A helical minibinder for a Celerinatantimonas chaperone

An asparagine, able both to donate and to accept hydrogen bonds, sat among the nonpolar side chains of a helical site on the flagellar biosynthesis/type III secretory pathway chaperone from Celerinatantimonas.

Target sequence: MLESLLTQQQQLLEKLMQALQEEQQVLAERNIDGINAIAQQKNILLEQLNENDHLIEAHPKRQLLTSEPQLIAKRKQLTKMLSVCQQANTINGRIIKASSEEVEKLAHQMNHLMQQTSMTYDKAGRQHTASRHGKSFKA

Starting binder sequence: DDDDEFKKIAAILNAFEALLLEALKKLLDRDDDDEDEAEEIRESQRRALEAYRRAFEELEEAEEEE

This is the structural model for those sequences.
């Protein structure tokens, strides 16, 4: 049922919102173990959100998100929750980048490359460093 | 410095998370008539999720070095 998928997405977004708020405190304290634990939790949540999103997108009755009043309301609620998560993520990013301009420039470059071409960083991260010592160098 | 490497990886995770959240929002609000747009967003979403996973693995390695 499409409604069940929307409810599951809401529950996942609630967990993500909580993780983002906890991350803000952990970043302010520079608790490296805590940052890593939150990143692991978010990795799981983002994968779950992505999988559930695919189920919603492929649902045979997806059109009801634009025509059924109760589902329209749930969709708008989820969109608002996503906006709250985006705002929290932006705050956390500002905390992370407060000490280094170089980190911000790197993140921009990676974003730009992912948008324009295949992500050579993700698919062949070692290939970007192949001129130094790729995985296969005299191994 | 180890602290700088940690911040670089954390910034990368943050950036890809931002892309994933935007993709989720766009897919949720998309009309049925935009099938080509949906496919582009799903591909960007897949790439961003994979990038996040790889950056997380690098973050774990940086933590273990300390």
């Amino acid at each position: 049922m499409l409604e069940s998928l929307l409810t599951q997405q809401q529950q996942l977004l609630e967990k993500l919102m909580q993780a983002l708020q906890e991350e803000q405190q952990v970043l302010a304290e520079r608790n490296i173990d805590g940052i890593n634990a939150i990143a692991q939790q978010k990795n799981i949540l983002l994968e779950q959100l992505n999988e559930n999103d695919h189920l919603i997108e492929a649902h045979p009755k997806r059109q009801l998100l634009t025509s059924e009043p109760q589902l329209i309301a749930k969709r708008k609620q989820l969109t608002k929750m996503l906006s709250v998560c985006q705002q929290a993520n932006t705050i956390n990013g500002r905390i992370i980048k407060a000490s280094s301009e170089e980190v911000e420039k790197l993140a921009h470059q990676m974003n730009h490359l992912m948008q324009q071409t295949s992500m050579t960083y993700d698919k062949a991260g070692r290939q970007h460093t192949a001129s130094r010592h790729g995985k296969s160098f005299k191994a | 410095d180890d602290d700088d490497e940690f911040k670089k990886i954390a910034a990368i995770l943050n950036a890809f998370e931002a892309l994933l959240l935007e993709a989720l929002k766009k897919l949720l609000d998309r009309d049925d008539d935009d099938e080509d747009e949906a496919e582009e967003i799903r591909e960007s979403q897949r790439r961003a999720l994979e990038a996040y996973r790889r950056a997380f693995e690098e973050l774990e390695e940086a933590e273990e070095e300390e």

This residue, target Asn89, hydrogen-bonded to Asn14 in the first of the 66-residue binder's two helices. All structures and outcomes here were computed predictions, not laboratory measurements. Each variant was made from, and compared with, the best design so far, called the parent.

The first variant was E17R/R30Q/L49F. Binder Glu17 had formed a salt bridge with target Lys42, loop residue Arg30 another with target Glu57, and second-helix Leu49 had rested on target Leu46, Glu47 and Asn50. The variant looked like a large step backward in the prediction. No reliable complex emerged; placing arginine beside Lys42 plausibly contributed, though the replacements were not separated.

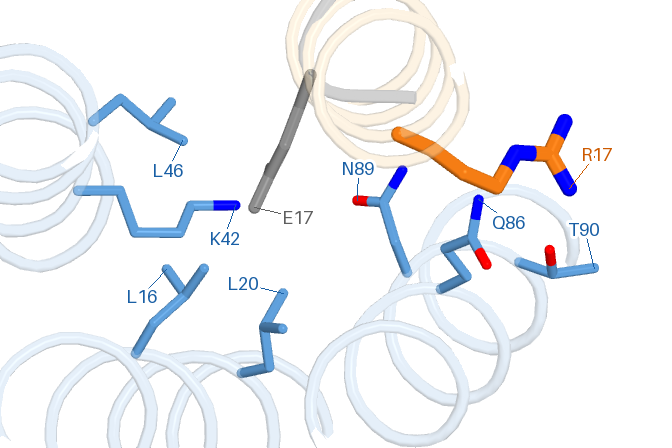
E17R overlaid on the parent complex near target Lys42, Leu46 and Asn89, with the old side chain gray, the new one orange and target residues blue. Here and below, any dashes link polar atoms that lie close in one sampled model; some don't hold up in repeat predictions, and the text doesn't count them.

F16I changed a first-helix phenylalanine that lay against target Met110 and Met114. Predicted engagement waned sharply, and the binder could not be placed with confidence. The smaller, branched isoleucine may have filled the space poorly or weakened the helix.

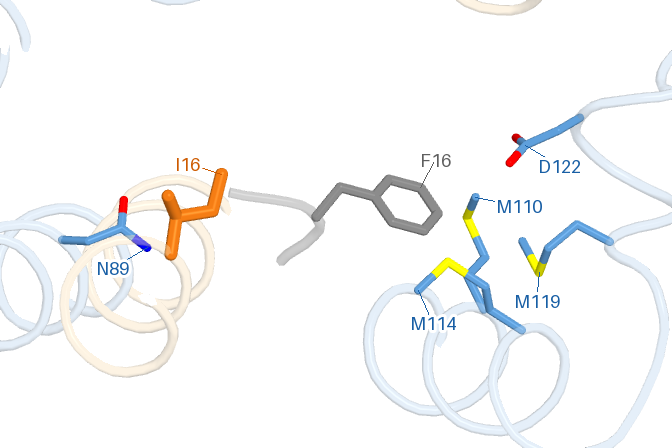
F16I overlaid on the parent complex near target Met110 and Met114.

L24M altered a first-helix leucine nestled among target Leu49, Asp53 and Leu82. The predicted affinity exceeded that of the parent, and the replacement was kept. Methionine had the same neighbors, while binder Arg30 gained packing against target Glu57. A flexible, unbranched chain probably fitted this largely nonpolar recess better.

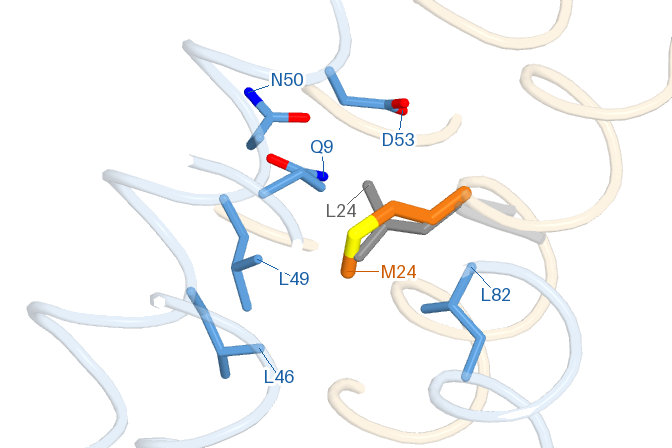
L24M among target Leu49, Asp53 and Leu82.

In D4A/A11E/A18G, all on the first helix, Asp4 had lacked a steady partner, while Ala11 and Ala18 had grazed target Ile96 and Asn89, respectively. The modelled result looked like a wash, and the parent stayed. Glu11 reached target Lys97, apparently to little net benefit.

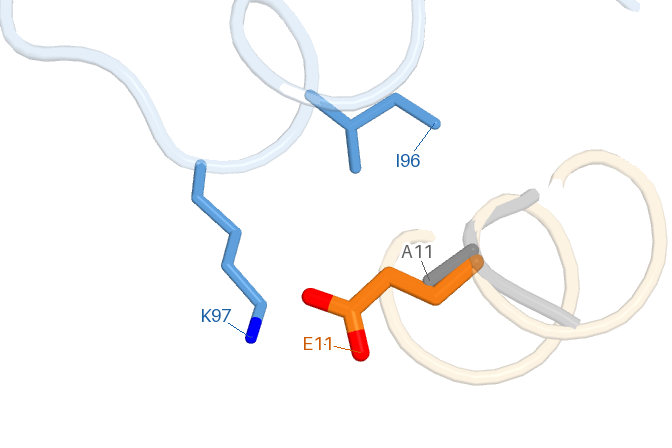
A11E beside target Ile96 and Lys97.

E17T/A18G/K25T combined the same glycine with replacements of Glu17, the partner of target Lys42, and Lys25, which touched target Thr79 and hydrogen-bonded to Gln86. Computed engagement weakened. The binder shifted, and the salt bridge and hydrogen bond disappeared, as did the bond from binder Glu22 to Gln86. The threonines were probably too short to maintain these links.

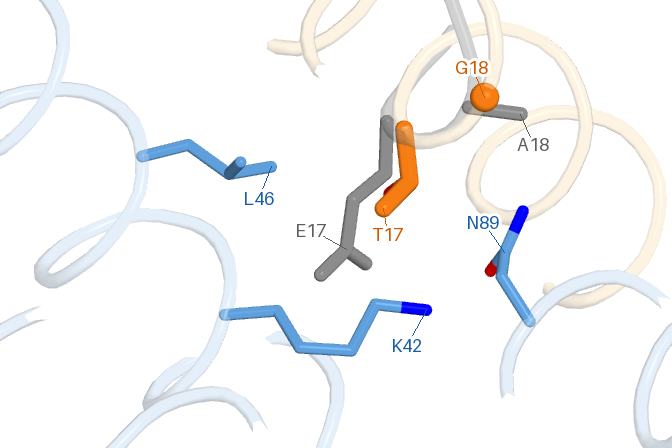
E17T and A18G near target Lys42, Leu46 and Asn89, with the parent overlaid on the new complex.

L21H/D32E/E60D/E63K spanned the binder. Leu21 had lain against target Cys85 and Gln86, loop Asp32 had paired with target Arg62, and on the second helix Glu60 had skimmed target Asn36 while Glu63 hydrogen-bonded to it. Predicted affinity trailed far behind the parent's. There was no dependable structure to inspect, but polar histidine in leucine's place was one possible cause.

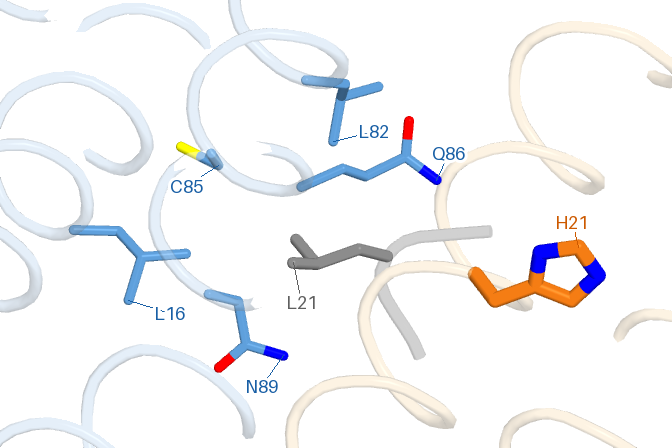
L21H overlaid on the parent complex near target Cys85 and Gln86.

In K7Y/L27N/D32P, first-helix Lys7 had touched target Ile96 close to the like-charged Arg30, Leu27 had covered target Asp53 and Glu57, and Asp32 had bridged to target Arg62. The variant looked like an improvement in the model and became the parent. The binder shifted, with Tyr7 meeting target Leu27, Ile35, Ser99 and Val103 and bonding to that leucine's backbone. Asn27 hydrogen-bonded to target Asp53, and Pro32 met target Gln63 and Thr66. Aromatic packing, relief of repulsion and a better polar match could each have helped.

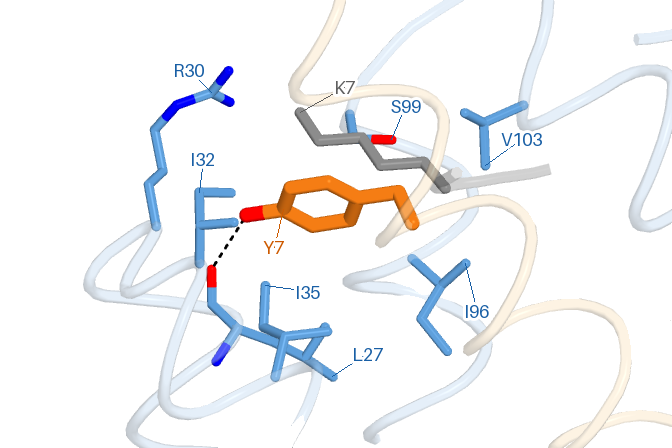
K7Y near target Leu27, Arg30, Ile35 and Val103, with the parent overlaid on the new complex.

D33G removed a loop side chain that only brushed target Gln63. Predicted engagement persisted essentially unchanged, and the replacement was not kept. Glycine made no lasting contact, suggesting a peripheral position.

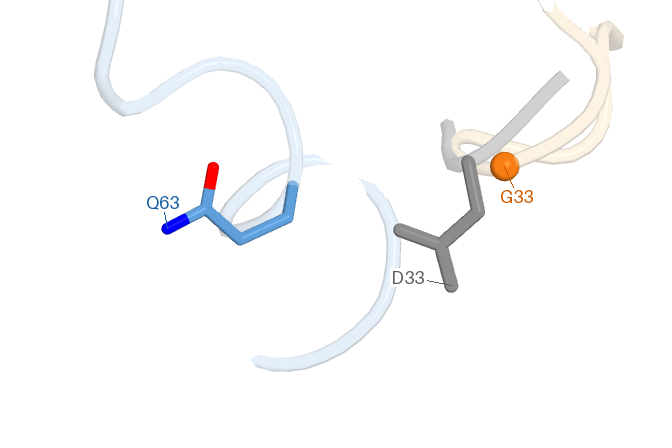
D33G beside target Gln63.

L21Y/N27D/R47M changed the leucine on target Cys85 and Gln86, the asparagine bonded to target Asp53, and a second-helix arginine on target Thr117. Expected affinity fell far short of the parent's. Tyr21 additionally reached target Leu16 and Asn89, but Asp27 lost the hydrogen bond and faced Asp53 with a like charge, and Met47 found no steady partner. Repulsion, perhaps with crowding by the ring, may have outweighed the added packing.

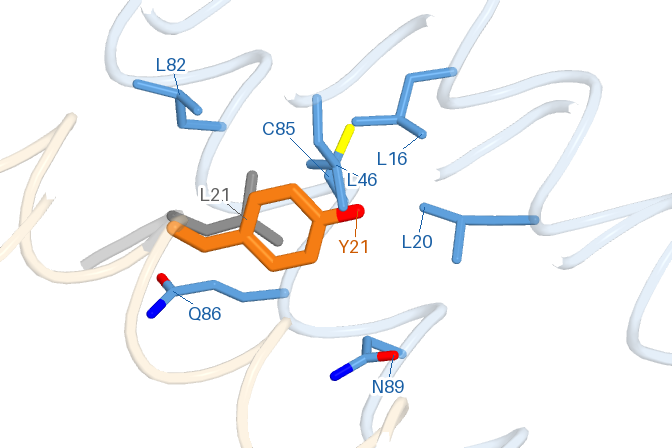
L21Y among target Leu16, Cys85, Gln86 and Asn89.

E40Y replaced a second-helix glutamate lying against target Lys123. The prediction looked like a draw, so the parent remained. Tyrosine touched target Tyr121 instead, seemingly an even trade.

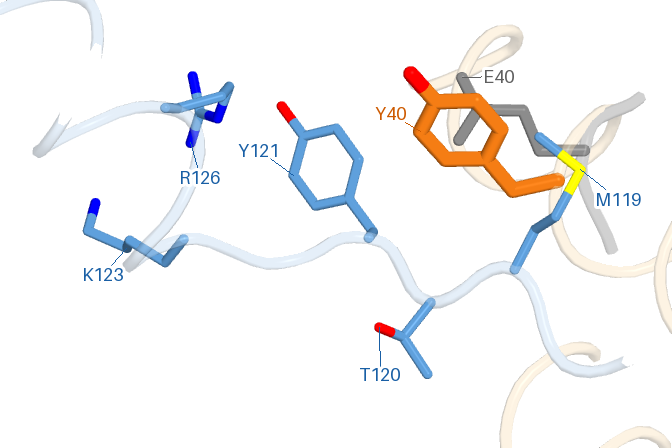
E40Y near target Tyr121 and Lys123.

In D3E/D33P/E40K, binder Asp3 had paired with target Arg30 and touched Ile32, while Asp33 and Glu40 had bordered target Gln63 and Lys123. Modelled engagement declined. Glu3 preserved its contacts, but Pro33 and Lys40 held none, and binder Tyr7 lost target Val103. These changes did not single out a cause.

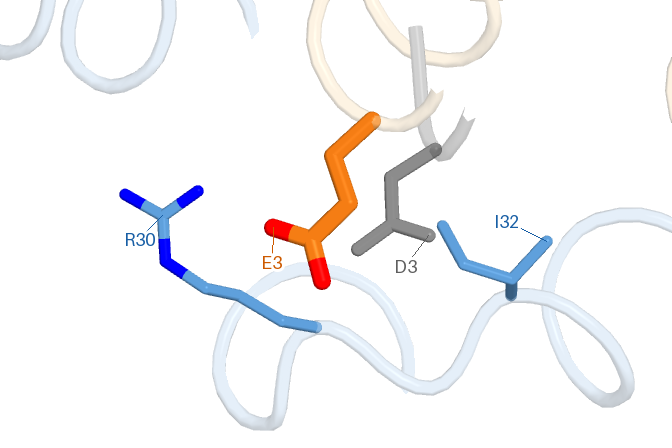
D3E beside target Arg30 and Ile32.

A18G/Y52L/F56G trimmed the alanine near target Asn89 and two second-helix aromatics: Tyr52, hydrogen-bonded to target Asn43, and Phe56, by then without a steady contact. Predicted affinity surpassed the parent's, and all three were carried forward. Leu52 and Gly56 formed backbone hydrogen bonds with target Asn43 and Gln40, respectively, while Gly18 stayed marginal. Shedding bulk may have let the second helix settle closer.

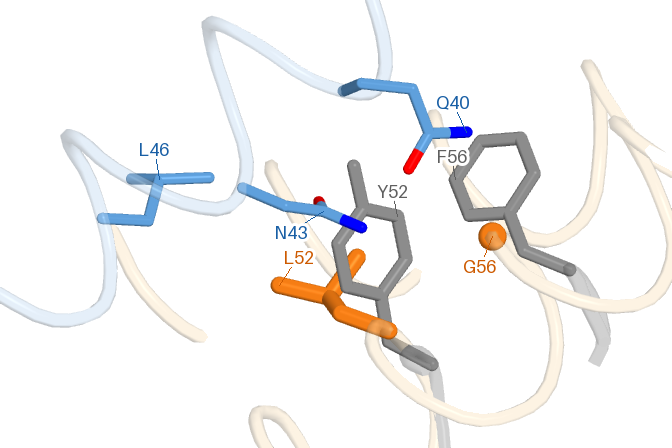
Y52L and F56G near target Gln40, Asn43 and Leu46, with the parent overlaid on the new complex.

K8R/A11E/E63V/E66L altered both ends of the binder. Lys8 had lightly touched target Glu102 and Val103, Ala11 target Ile96 and Val103, and terminal Glu66 target Ile32; Glu63 had bonded to target Asn36 beside the like-charged Asp33. The variant looked like a step forward in the prediction and became the parent. Glu11 hydrogen-bonded to target Ser100, which Arg8 grazed, while Val63 and Leu66 lay against target Asn36 and Ile32. Removing acids near Asp33 plausibly helped, as might the new bond, although A11E had earlier been part of a neutral variant.

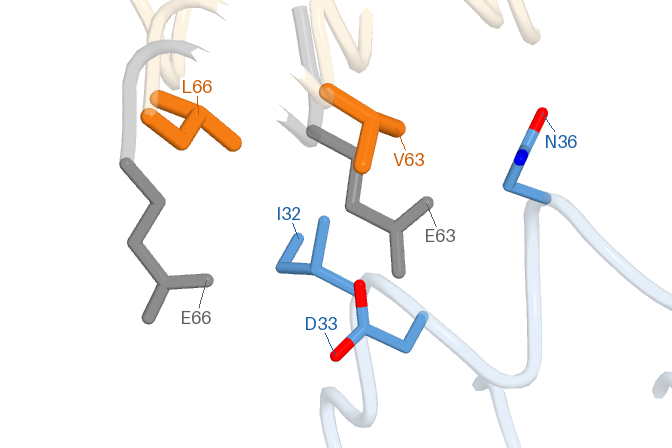
E63V and E66L beside target Ile32, Asp33 and Asn36.

In D4H/N14T/L28E, first-helix Asp4 had sat near target Glu104, Asn14 had bonded to both side chain and backbone of target Asn89, and Leu28 had leaned on target Arg75 and Leu78. Predicted engagement dropped steeply, leaving no trustworthy arrangement. Threonine probably could not reproduce the amide's bonds, and glutamate may have spoiled the nonpolar packing.

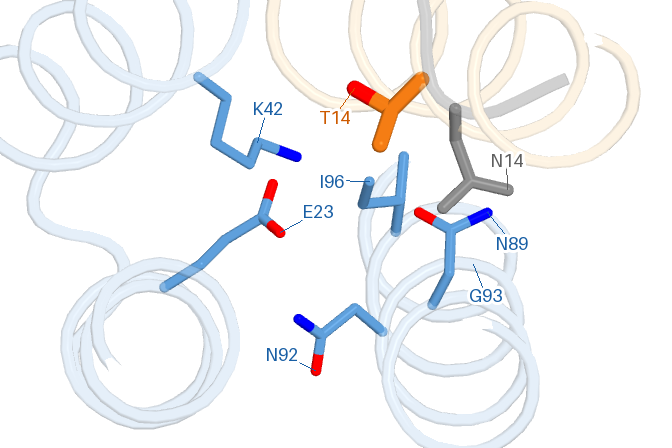
N14T overlaid on the parent complex near target Asn89, Gly93 and Ile96.

E60K reversed a second-helix charge at the fringe of target Asn36 and Gln40. Computed affinity roughly equalled that of the parent, which was retained. Lysine rested on Gln40, where charge seemed to matter little.

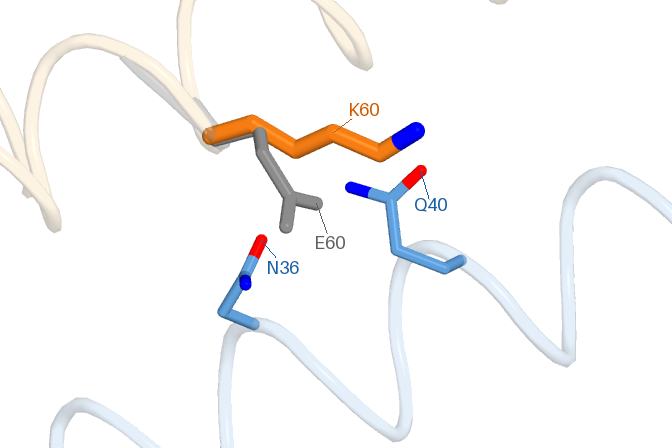
E60K beside target Asn36 and Gln40.

E17R/L20W/P32V/E60W replaced the partner of target Lys42, a first-helix leucine on target Leu46, the loop proline on target Thr66, and the fringe glutamate. The modelled result looked like a major setback. No credible complex was obtained, so repulsion from Lys42 and crowding by tryptophan remained conjectures.

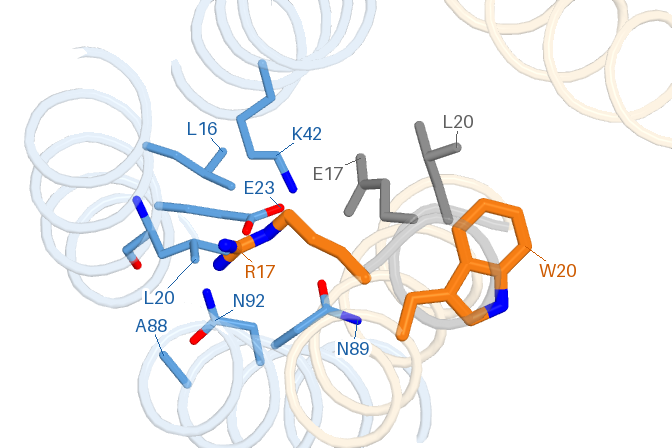
E17R and L20W overlaid on the parent complex near target Glu23, Lys42 and Asn89.

The best design overall was the K8R/A11E/E63V/E66L variant, which also inherited L24M, K7Y/L27N/D32P and A18G/Y52L/F56G. It was predicted to be far better than the start, with a confidently modelled interface.

Final binder sequence: DDDDEFYRIAEILNAFEGLLLEAMKKNLDRDPDDEDEAEEIRESQRRALEALRRAGEELEEAVEEL

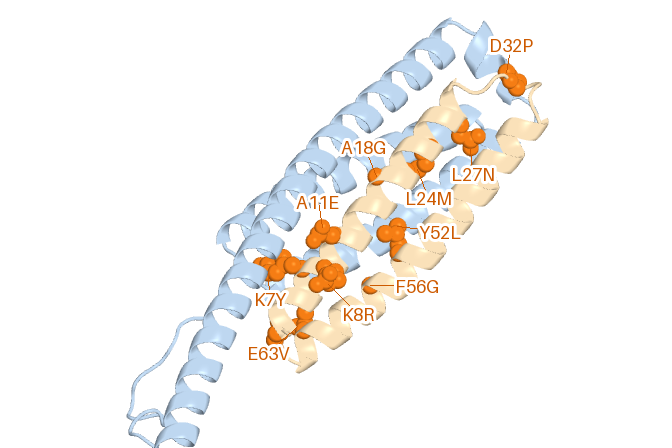
The whole final complex, with the target pale blue, the binder pale orange and side chains that differ from the start as orange spheres.

The predictions favored a first helix that matched polar and nonpolar patches in turn. Its polar links were Asn14 to target Asn89, Glu17 to Lys42, Lys25 to Gln86 and Asn27 to Asp53. Its packing came from an aromatic at position 7, a flexible methionine at 24 and leucines at 20, 21 and 28. Phe16 was preferred to isoleucine early on, although it had no steady target contact in the final model. On the second helix and tail, the predictions favored smaller residues at 52 and 56 and nonpolar ones at 63 and 66, while single replacements at 33, 40 and 60 mattered little.

They disfavored variants that removed the amide at binder position 14 or the acid at 17, put a ring at 20 or 21, or introduced an acid at 27 or 28. Among the gains and losses, only those at 16 and 24 were isolated; the other preferences were inferred from replacements made together.